Engineer: This site mixes exposed aromatic side chains with charged ones, spread over strands and loops. How does a small helical binder cover the greasy parts while accommodating the charges? The target is a DUF4367 domain-containing protein from an unclassified Pontibacter.

Target sequence: MEGIEAVELPCFAVKDTIDFHLPKSFNNGKTTWYREGFTQAYTSESGSQLVIICDFKHDVPALSGKQYIVTSQSDRRREGKMNKTDFLWREEDAFGFIVYYSNVTENEKELFDSIIDEIIVQVKKE

The starting design, a 64-residue minibinder: MLSKKEIKKILKILSKIKDFLFETSQYLYENYEDDELADEIIIKFNKKWSSLALISSKLRKKLQ

Computed backbone of the complex, before any changes:
Amino acid sequence: MEGIEAVELPCFAVKDTIDFHLPKSFNNGKTTWYREGFTQAYTSESGSQLVIICDFKHDVPALSGKQYIVTSQSDRRREGKMNKTDFLWREEDAFGFIVYYSNVTENEKELFDSIIDEIIVQVKKE
Amino acid sequence: MLSKKEIKKILKILSKIKDFLFETSQYLYENYEDDELADEIIIKFNKKWSSLALISSKLRKKLQ
């Protein structure tokens, strides 16, 4: 991935620091804090989003409803197409840690899958 | 300049502080609902935990 930057994101809910890499085309991230934890949202120049939820009690899908058509689902992974668009989404849930992407084009999918895969491997090791 | 011995000592202290922040935050979360002061303390302690985790990461990298 050309023009990448390393990110360290501490997640209190899983008592670990998650290390991953984002293209420089993403912003620095916006953190929203609340009593259960926080949400960290990254937006690329193209408008695609990567979001991390570090939350003790997150037990419902972050991406749900009729906007998010599910095309594949397993235990803690849901993915599909955004309704009335060609944009893609994917959500991974690891009890206290959710990571998802949305507004992702087919050309960007491999990149975003790689980012999520790098993140989720670290969470499941502990 | 901090020596590797001093860095290891600091890391142990930070670990104890992070444990305290986590335990206090969890106790408040589990025992107090709809309590504005408890929520404020939980959020502040979680933020401090995160800040210390980043400092710990930087210190560990200097030991490599």
């Amino acid at each position: 991935m050309e023009g990448i930057e390393a990110v360290e994101l501490p997640c209190f809910a899983v008592k670990d620091t998650i290390d991953f890499h984002l293209p420089k085309s993403f912003n620095n991230g916006k953190t929203t804090w609340y009593r259960e934890g926080f949400t960290q949202a990254y937006t690329s120049e193209s408008g695609s989003q990567l979001v991390i939820i570090c939350d003790f009690k997150h037990d419902v899908p972050a991406l749900s409803g009729k906007q998010y058509i599910v095309t594949s689902q397993s235990d803690r992974r849901r993915e599909g197409k955004m309704n009335k668009t060609d944009f893609l989404w994917r959500e991974e849930d690891a009890f206290g840690f959710i990571v998802y992407y949305s507004n992702v084009t087919e050309n960007e999918k491999e990149l975003f899958d790689s980012i999520i895969d790098e993140i989720i491997v670290q969470v499941k090791k502990e | 300049m901090l020596s590797k011995k001093e860095i290891k000592k600091i890391l142990k202290i930070l670990s104890k502080i992070k444990d305290f922040l986590f335990e206090t935050s969890q106790y408040l979360y589990e025992n107090y609902e709809d309590d504005e002061l408890a929520d404020e303390i939980i959020i502040k302690f979680n933020k401090k935990w995160s800040s210390l985790a980043l400092i710990s990461s930087k210190l560990r990298k200097k030991l490599q």

Analyst: It uses two helices joined by a loop. Helix 1 meets the target's F12, F56 and the loop around R35, while helix 2 runs from R35 past W33 and P10 to E8. All structures and binding effects here are predictions from modelled interfaces, not measurements.

Engineer: Gain, loss or no change from K47E in the binder?

Analyst: No change is predicted. Lysine and glutamate at this helix 2 position both rest against the target's W33. Since reversing the charge makes little difference, the contact probably relies on the carbon stem they share. The start remains the running best.

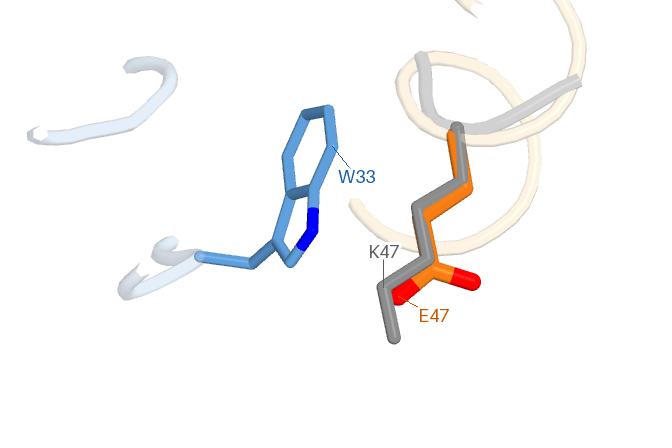
K47E beside the target's W33, with the old side chain gray, the new one orange and target residues blue. The close-ups each come from a single predicted structure, whose polar contacts are dashed; the discussion ignores those that don't recur across predictions.

Engineer: True or false: the Y29H and K47S variant binds less tightly than the running best.

Analyst: True, it is predicted to bind less tightly. Y29, on helix 1, originally lies against the target's R35, E36 and K57, and K47 against W33. Both replacements are smaller and may cover less surface, but the variant has no reliable modelled placement, and neither mutation can be singled out.

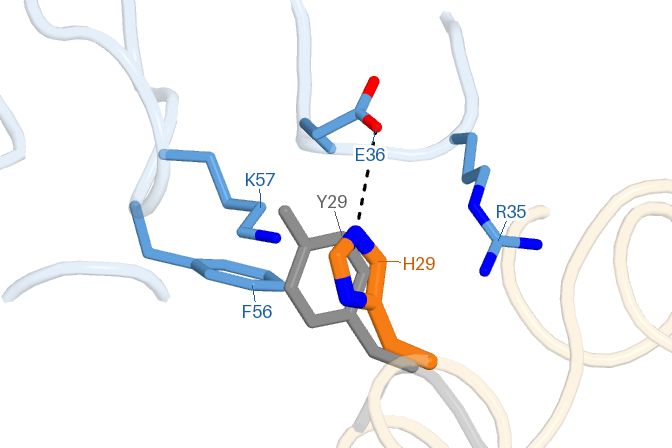
Y29H with the target's R35, E36, F56 and K57.

Engineer: I'm deciding whether to order D39Q. Does it bind better or worse?

Analyst: Neither, the prediction is about the same. D39, on helix 2, forms a salt bridge with the target's R35. Neutral glutamine keeps the contact but loses the bridge. The backbone hydrogen bond from the binder's Y32 to R35 also goes, while its E33 gains one and Y29 bonds to the target's E36, perhaps compensating.

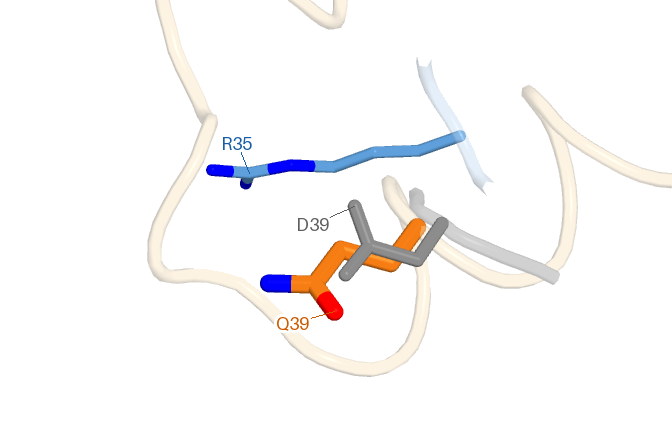
D39Q next to the target's R35.

Engineer: If L21Y and Q26D were made, would binding suffer?

Analyst: No, it is expected to hold steady. Both are on helix 1. Position 21 makes no consistent contact as leucine or tyrosine. Q26 touches the target's F56, and the shorter aspartate lets go, though a new salt bridge from the binder's R60 to the target's D16 may offset that.

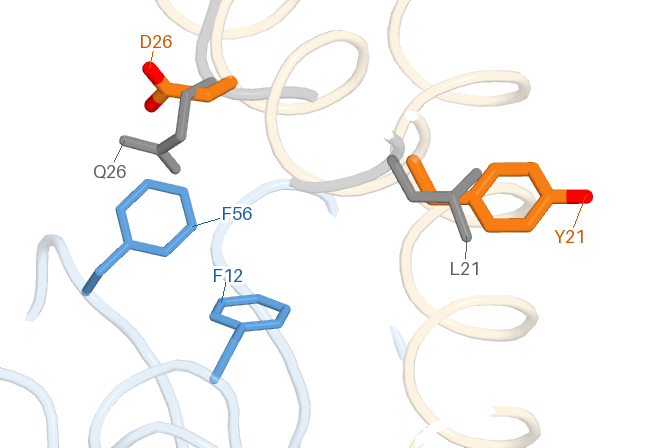
Q26D and L21Y, with the target's F12 and F56.

Engineer: Gain, loss or no change from K47F?

Analyst: No predicted change. Phenylalanine meets the target's W33 just as lysine does, and the binder's Y29 slips off the target's K57. An aromatic pair sounds attractive, but basic, acidic and aromatic residues all fare alike here.

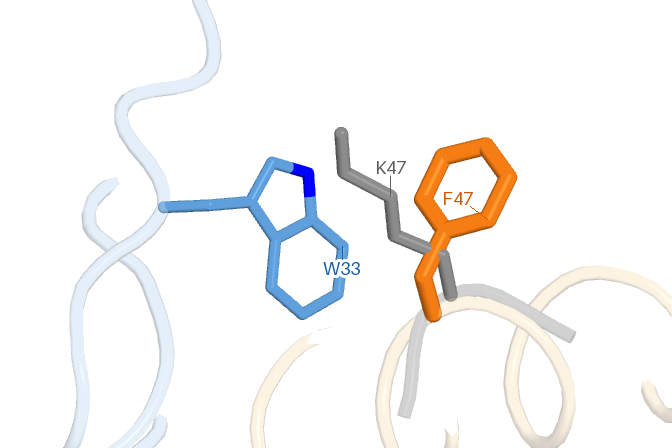
K47F alongside the target's W33.

Engineer: True or false: the E33L variant binds less tightly than the running best.

Analyst: False; computed binding is roughly equal. This binder loop position only grazes the target's R35 with either side chain. The glutamate has no salt bridge to lose, and leucine apparently finds little to bury.

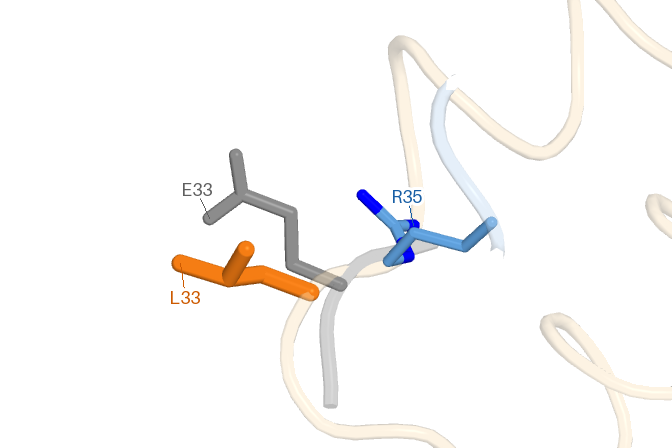
E33L and the target's R35.

Engineer: Should I order D39E? Does it bind better or worse?

Analyst: Neither, it is modelled as about the same. Glutamate keeps the charge and still touches the target's R35, but the salt bridge disappears, perhaps because the extra carbon misplaces the acid group. The binder's Y29 gains a backbone hydrogen bond with R35, while I43 loses touch with that arginine.

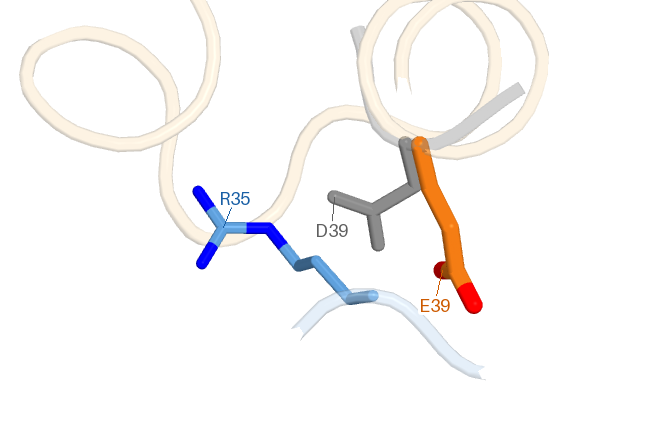
D39E near the target's R35.

Engineer: If L21R and I43M were made, would binding suffer?

Analyst: Yes, the predicted loss is large. L21 has no regular target partner, whereas I43, on helix 2, sits against the target's Y34 and R35. Flexible methionine might fit there less well, or arginine might disturb the binder's own fold. With no trustworthy bound structure, the cause stays open.

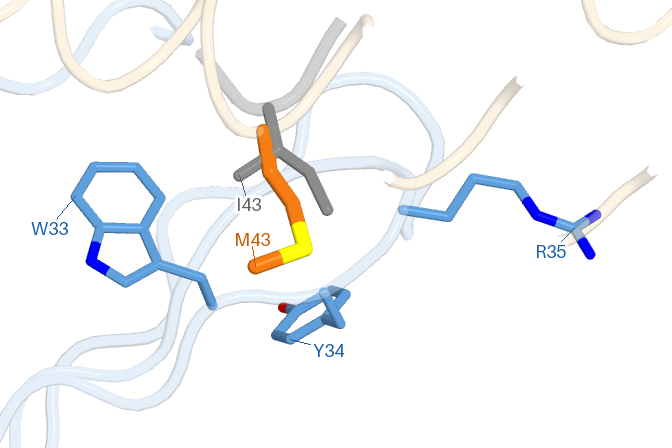
I43M with the target's W33, Y34 and R35.

Engineer: Gain, loss or no change from W49Y?

Analyst: No change, by prediction. W49, on helix 2, spans the target's P10, C11, F12 and K15, and the smaller tyrosine keeps only F12. New contacts from the binder's K18 and A53 to the target's D16, and from S57 to the target's T17, may make up the difference.

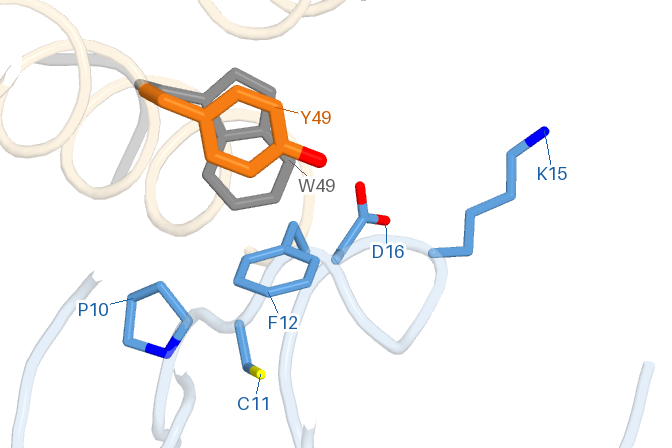
W49Y amid the target's P10, C11, F12, K15 and D16.

Engineer: True or false: the Y29N and W49P variant binds less tightly than the running best.

Analyst: True, it is predicted to bind far less tightly, and no dependable arrangement emerges. The pair removes the ring lying along the target's R35 and E36 and the ring covering P10 and F12. Proline also lacks the backbone NH that a helix needs. Either mutation could be responsible, so the start still leads.

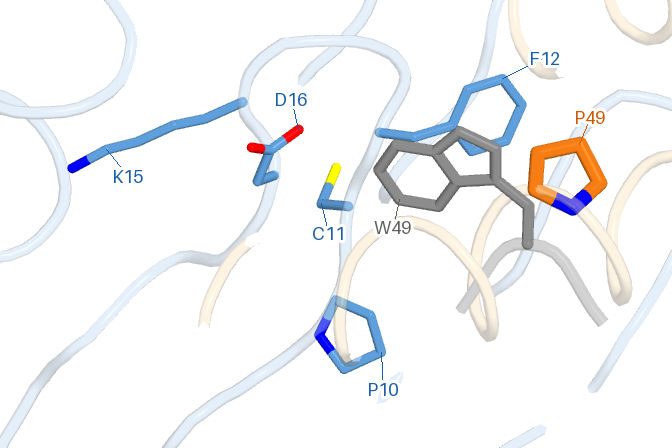
W49P with the target's P10, C11, F12, K15 and D16.

Engineer: I'm weighing an order for Y32D. Better or worse?

Analyst: Better; predicted binding improves. This loop residue hydrogen-bonds to the target's R35 through backbone both before and after, so its own contacts don't explain the gain. Aspartate may favor a useful loop shape. Farther away, the binder's K18 pairs with the target's D16 and K58 with its E8, though the K18 bridge also appears in variants that gain nothing. Y32D is carried forward in the running best.

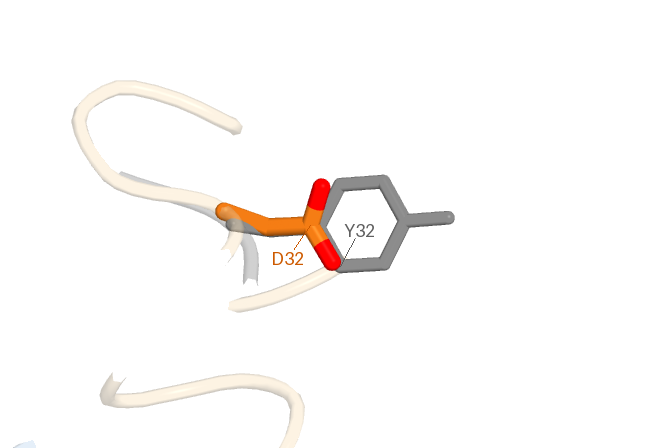
Y32D, with no target residue near enough to be drawn.

Engineer: If N46L were added, would binding suffer?

Analyst: No, it is expected to improve. In the running best, N46 on helix 2 only brushes the target's W33, R35 and G37. Leucine settles against the target's F12 and W33, and the binder's W49 gains contact with K15, although the K58 bridge goes. A similarly sized nonpolar side chain probably suits those rings better than an amide that prefers water. N46L joins Y32D.

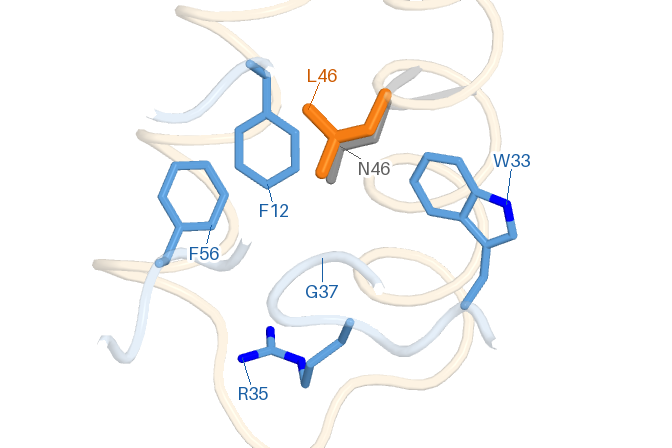
N46L among the target's F12, W33, R35, G37 and F56.

Engineer: Gain, loss or no change from D39Q on this background?

Analyst: A large predicted loss. Glutamine again touches the target's R35 without a salt bridge, and the backbone bond from the binder's D32 disappears. New links to R35 from the binder's E33 and D34 don't rescue it. The same mutation is neutral in the starting design, so Y32D and N46L may produce a fit that depends more on this charge pair.

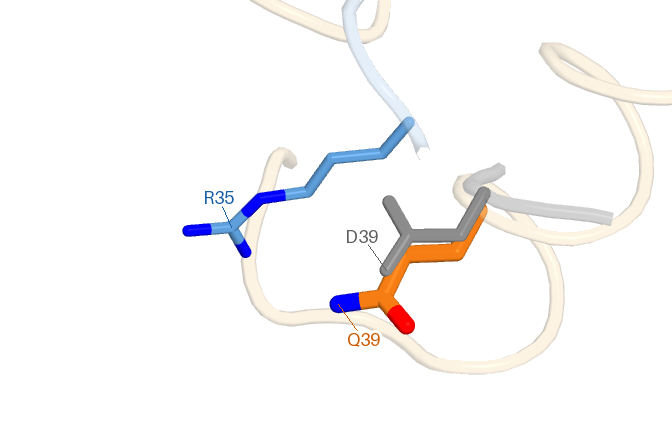
D39Q beside the target's R35.

Engineer: True or false: the L46F variant binds less tightly than the running best.

Analyst: True, modelled binding is weaker. Phenylalanine keeps leucine's contacts with the target's F12 and W33 and also reaches E36, G37 and F56, while the binder's W49 loses K15. The rigid ring may crowd a space that leucine fits. Touching more residues need not mean fitting better.

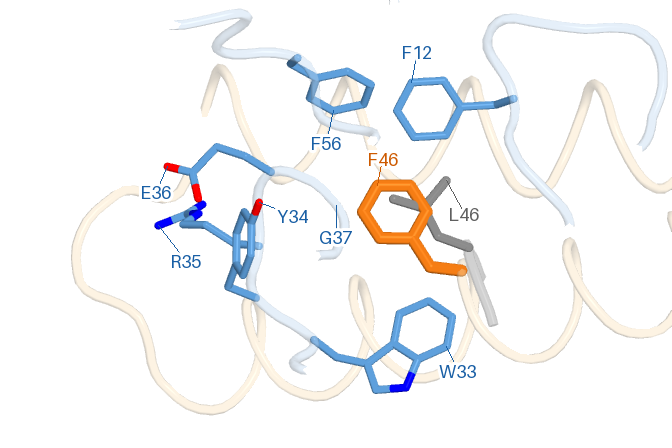
L46F surrounded by the target's F12, W33, Y34, R35, E36, G37 and F56.

Engineer: Suppose I order F22L with D39Q. Better or worse?

Analyst: Worse; predicted binding drops. On helix 1, leucine retains F22's contacts with the target's F12 and F56 but not K15. Q39 again lacks the salt bridge to R35, and the D32 backbone bond goes. D39Q alone is costly on this background, so the drop is no evidence against F22L itself.

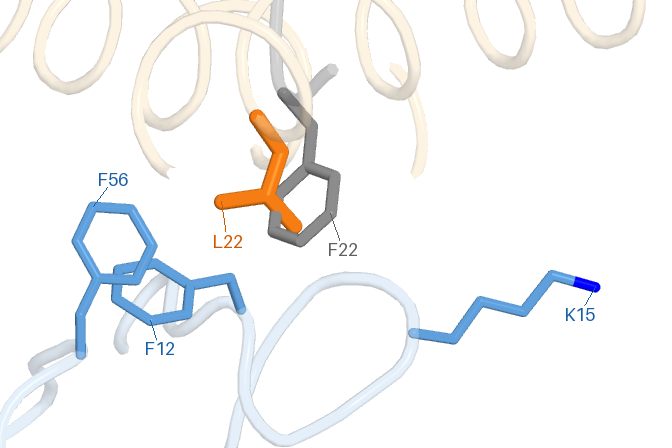
F22L with the target's F12, K15 and F56.

Engineer: If D39T and I43L were made, would binding suffer?

Analyst: Yes, it is expected to suffer. Threonine replaces the salt bridge to the target's R35 with a hydrogen bond, while leucine touches W33 and Y34 as isoleucine does in the running best. Losing the charge pair is a plausible cause, given D39Q, but the altered shape at 43 could contribute. The running best stays as it is.

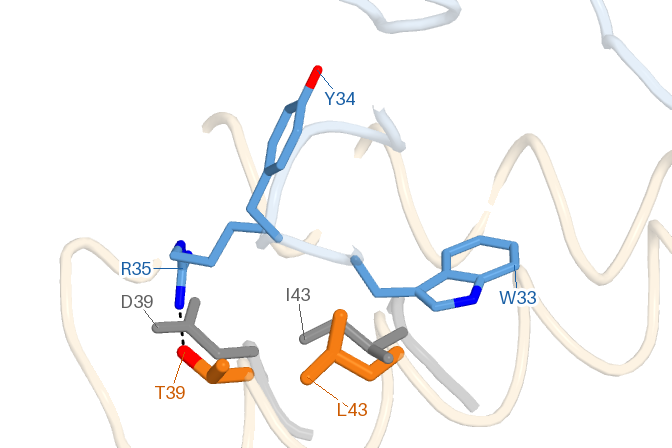
I43L and D39T with the target's W33, Y34 and R35.

Engineer: Gain, loss or no change from Q26K with S50N?

Analyst: A predicted gain. Lysine at 26 keeps glutamine's contact with the target's F56. On helix 2, asparagine at 50 keeps serine's contact with P10 and extends to W33. The binder's L46 now reaches F56 too. Fuller coverage of the aromatic patch may be the reason, but neither mutation appears alone, so they share the credit and both are kept.

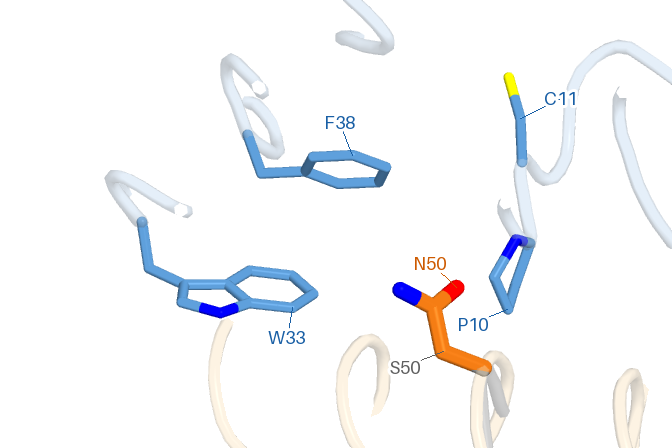
S50N with the target's P10, C11, W33 and F38.

Engineer: Which design comes out best overall?

Analyst: The one carrying Q26K, Y32D, N46L and S50N. It is predicted to bind far better than the start, with a confidently modelled interface.

Final sequence: MLSKKEIKKILKILSKIKDFLFETSKYLYENDEDDELADEIIIKFLKKWNSLALISSKLRKKLQ

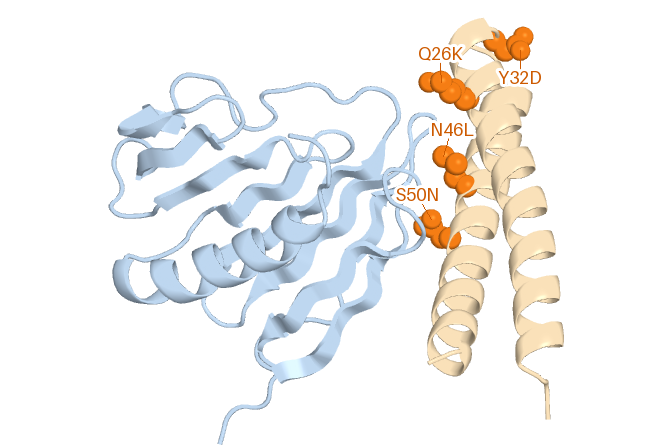
The final complex, with the target pale blue, the binder pale orange and side chains that differ from the start as orange spheres.

Engineer: So what does this target want from a binder?

Analyst: The predictions favor a well-fitted nonpolar center with charge pairs around it. Leucine at binder position 46 suits the target's F12, W33 and F56 better than asparagine or phenylalanine. Around it, F22 covers F12 and F56, I43 meets W33 and Y34, and W49 spans P10 to F12, with tyrosine tolerated there in the starting design. K26 and N50 are favored as a pair, against F56 and against P10 and W33 respectively.

The target's R35 is best served by aspartate at 39, with Y29 and D32 supplying backbone hydrogen bonds. At the other end, the binder's K18 and R60 pair with the target's D16, and K61 with E8, though no mutation probes them directly. Positions 33 and 47 look permissive in the starting design.

The predictions argue against neutralizing D39 in the improved interface or putting a bulky ring at 46. Shrinking Y29, placing proline at 49 and combining L21R with I43M also look risky, though that evidence comes only from paired mutations.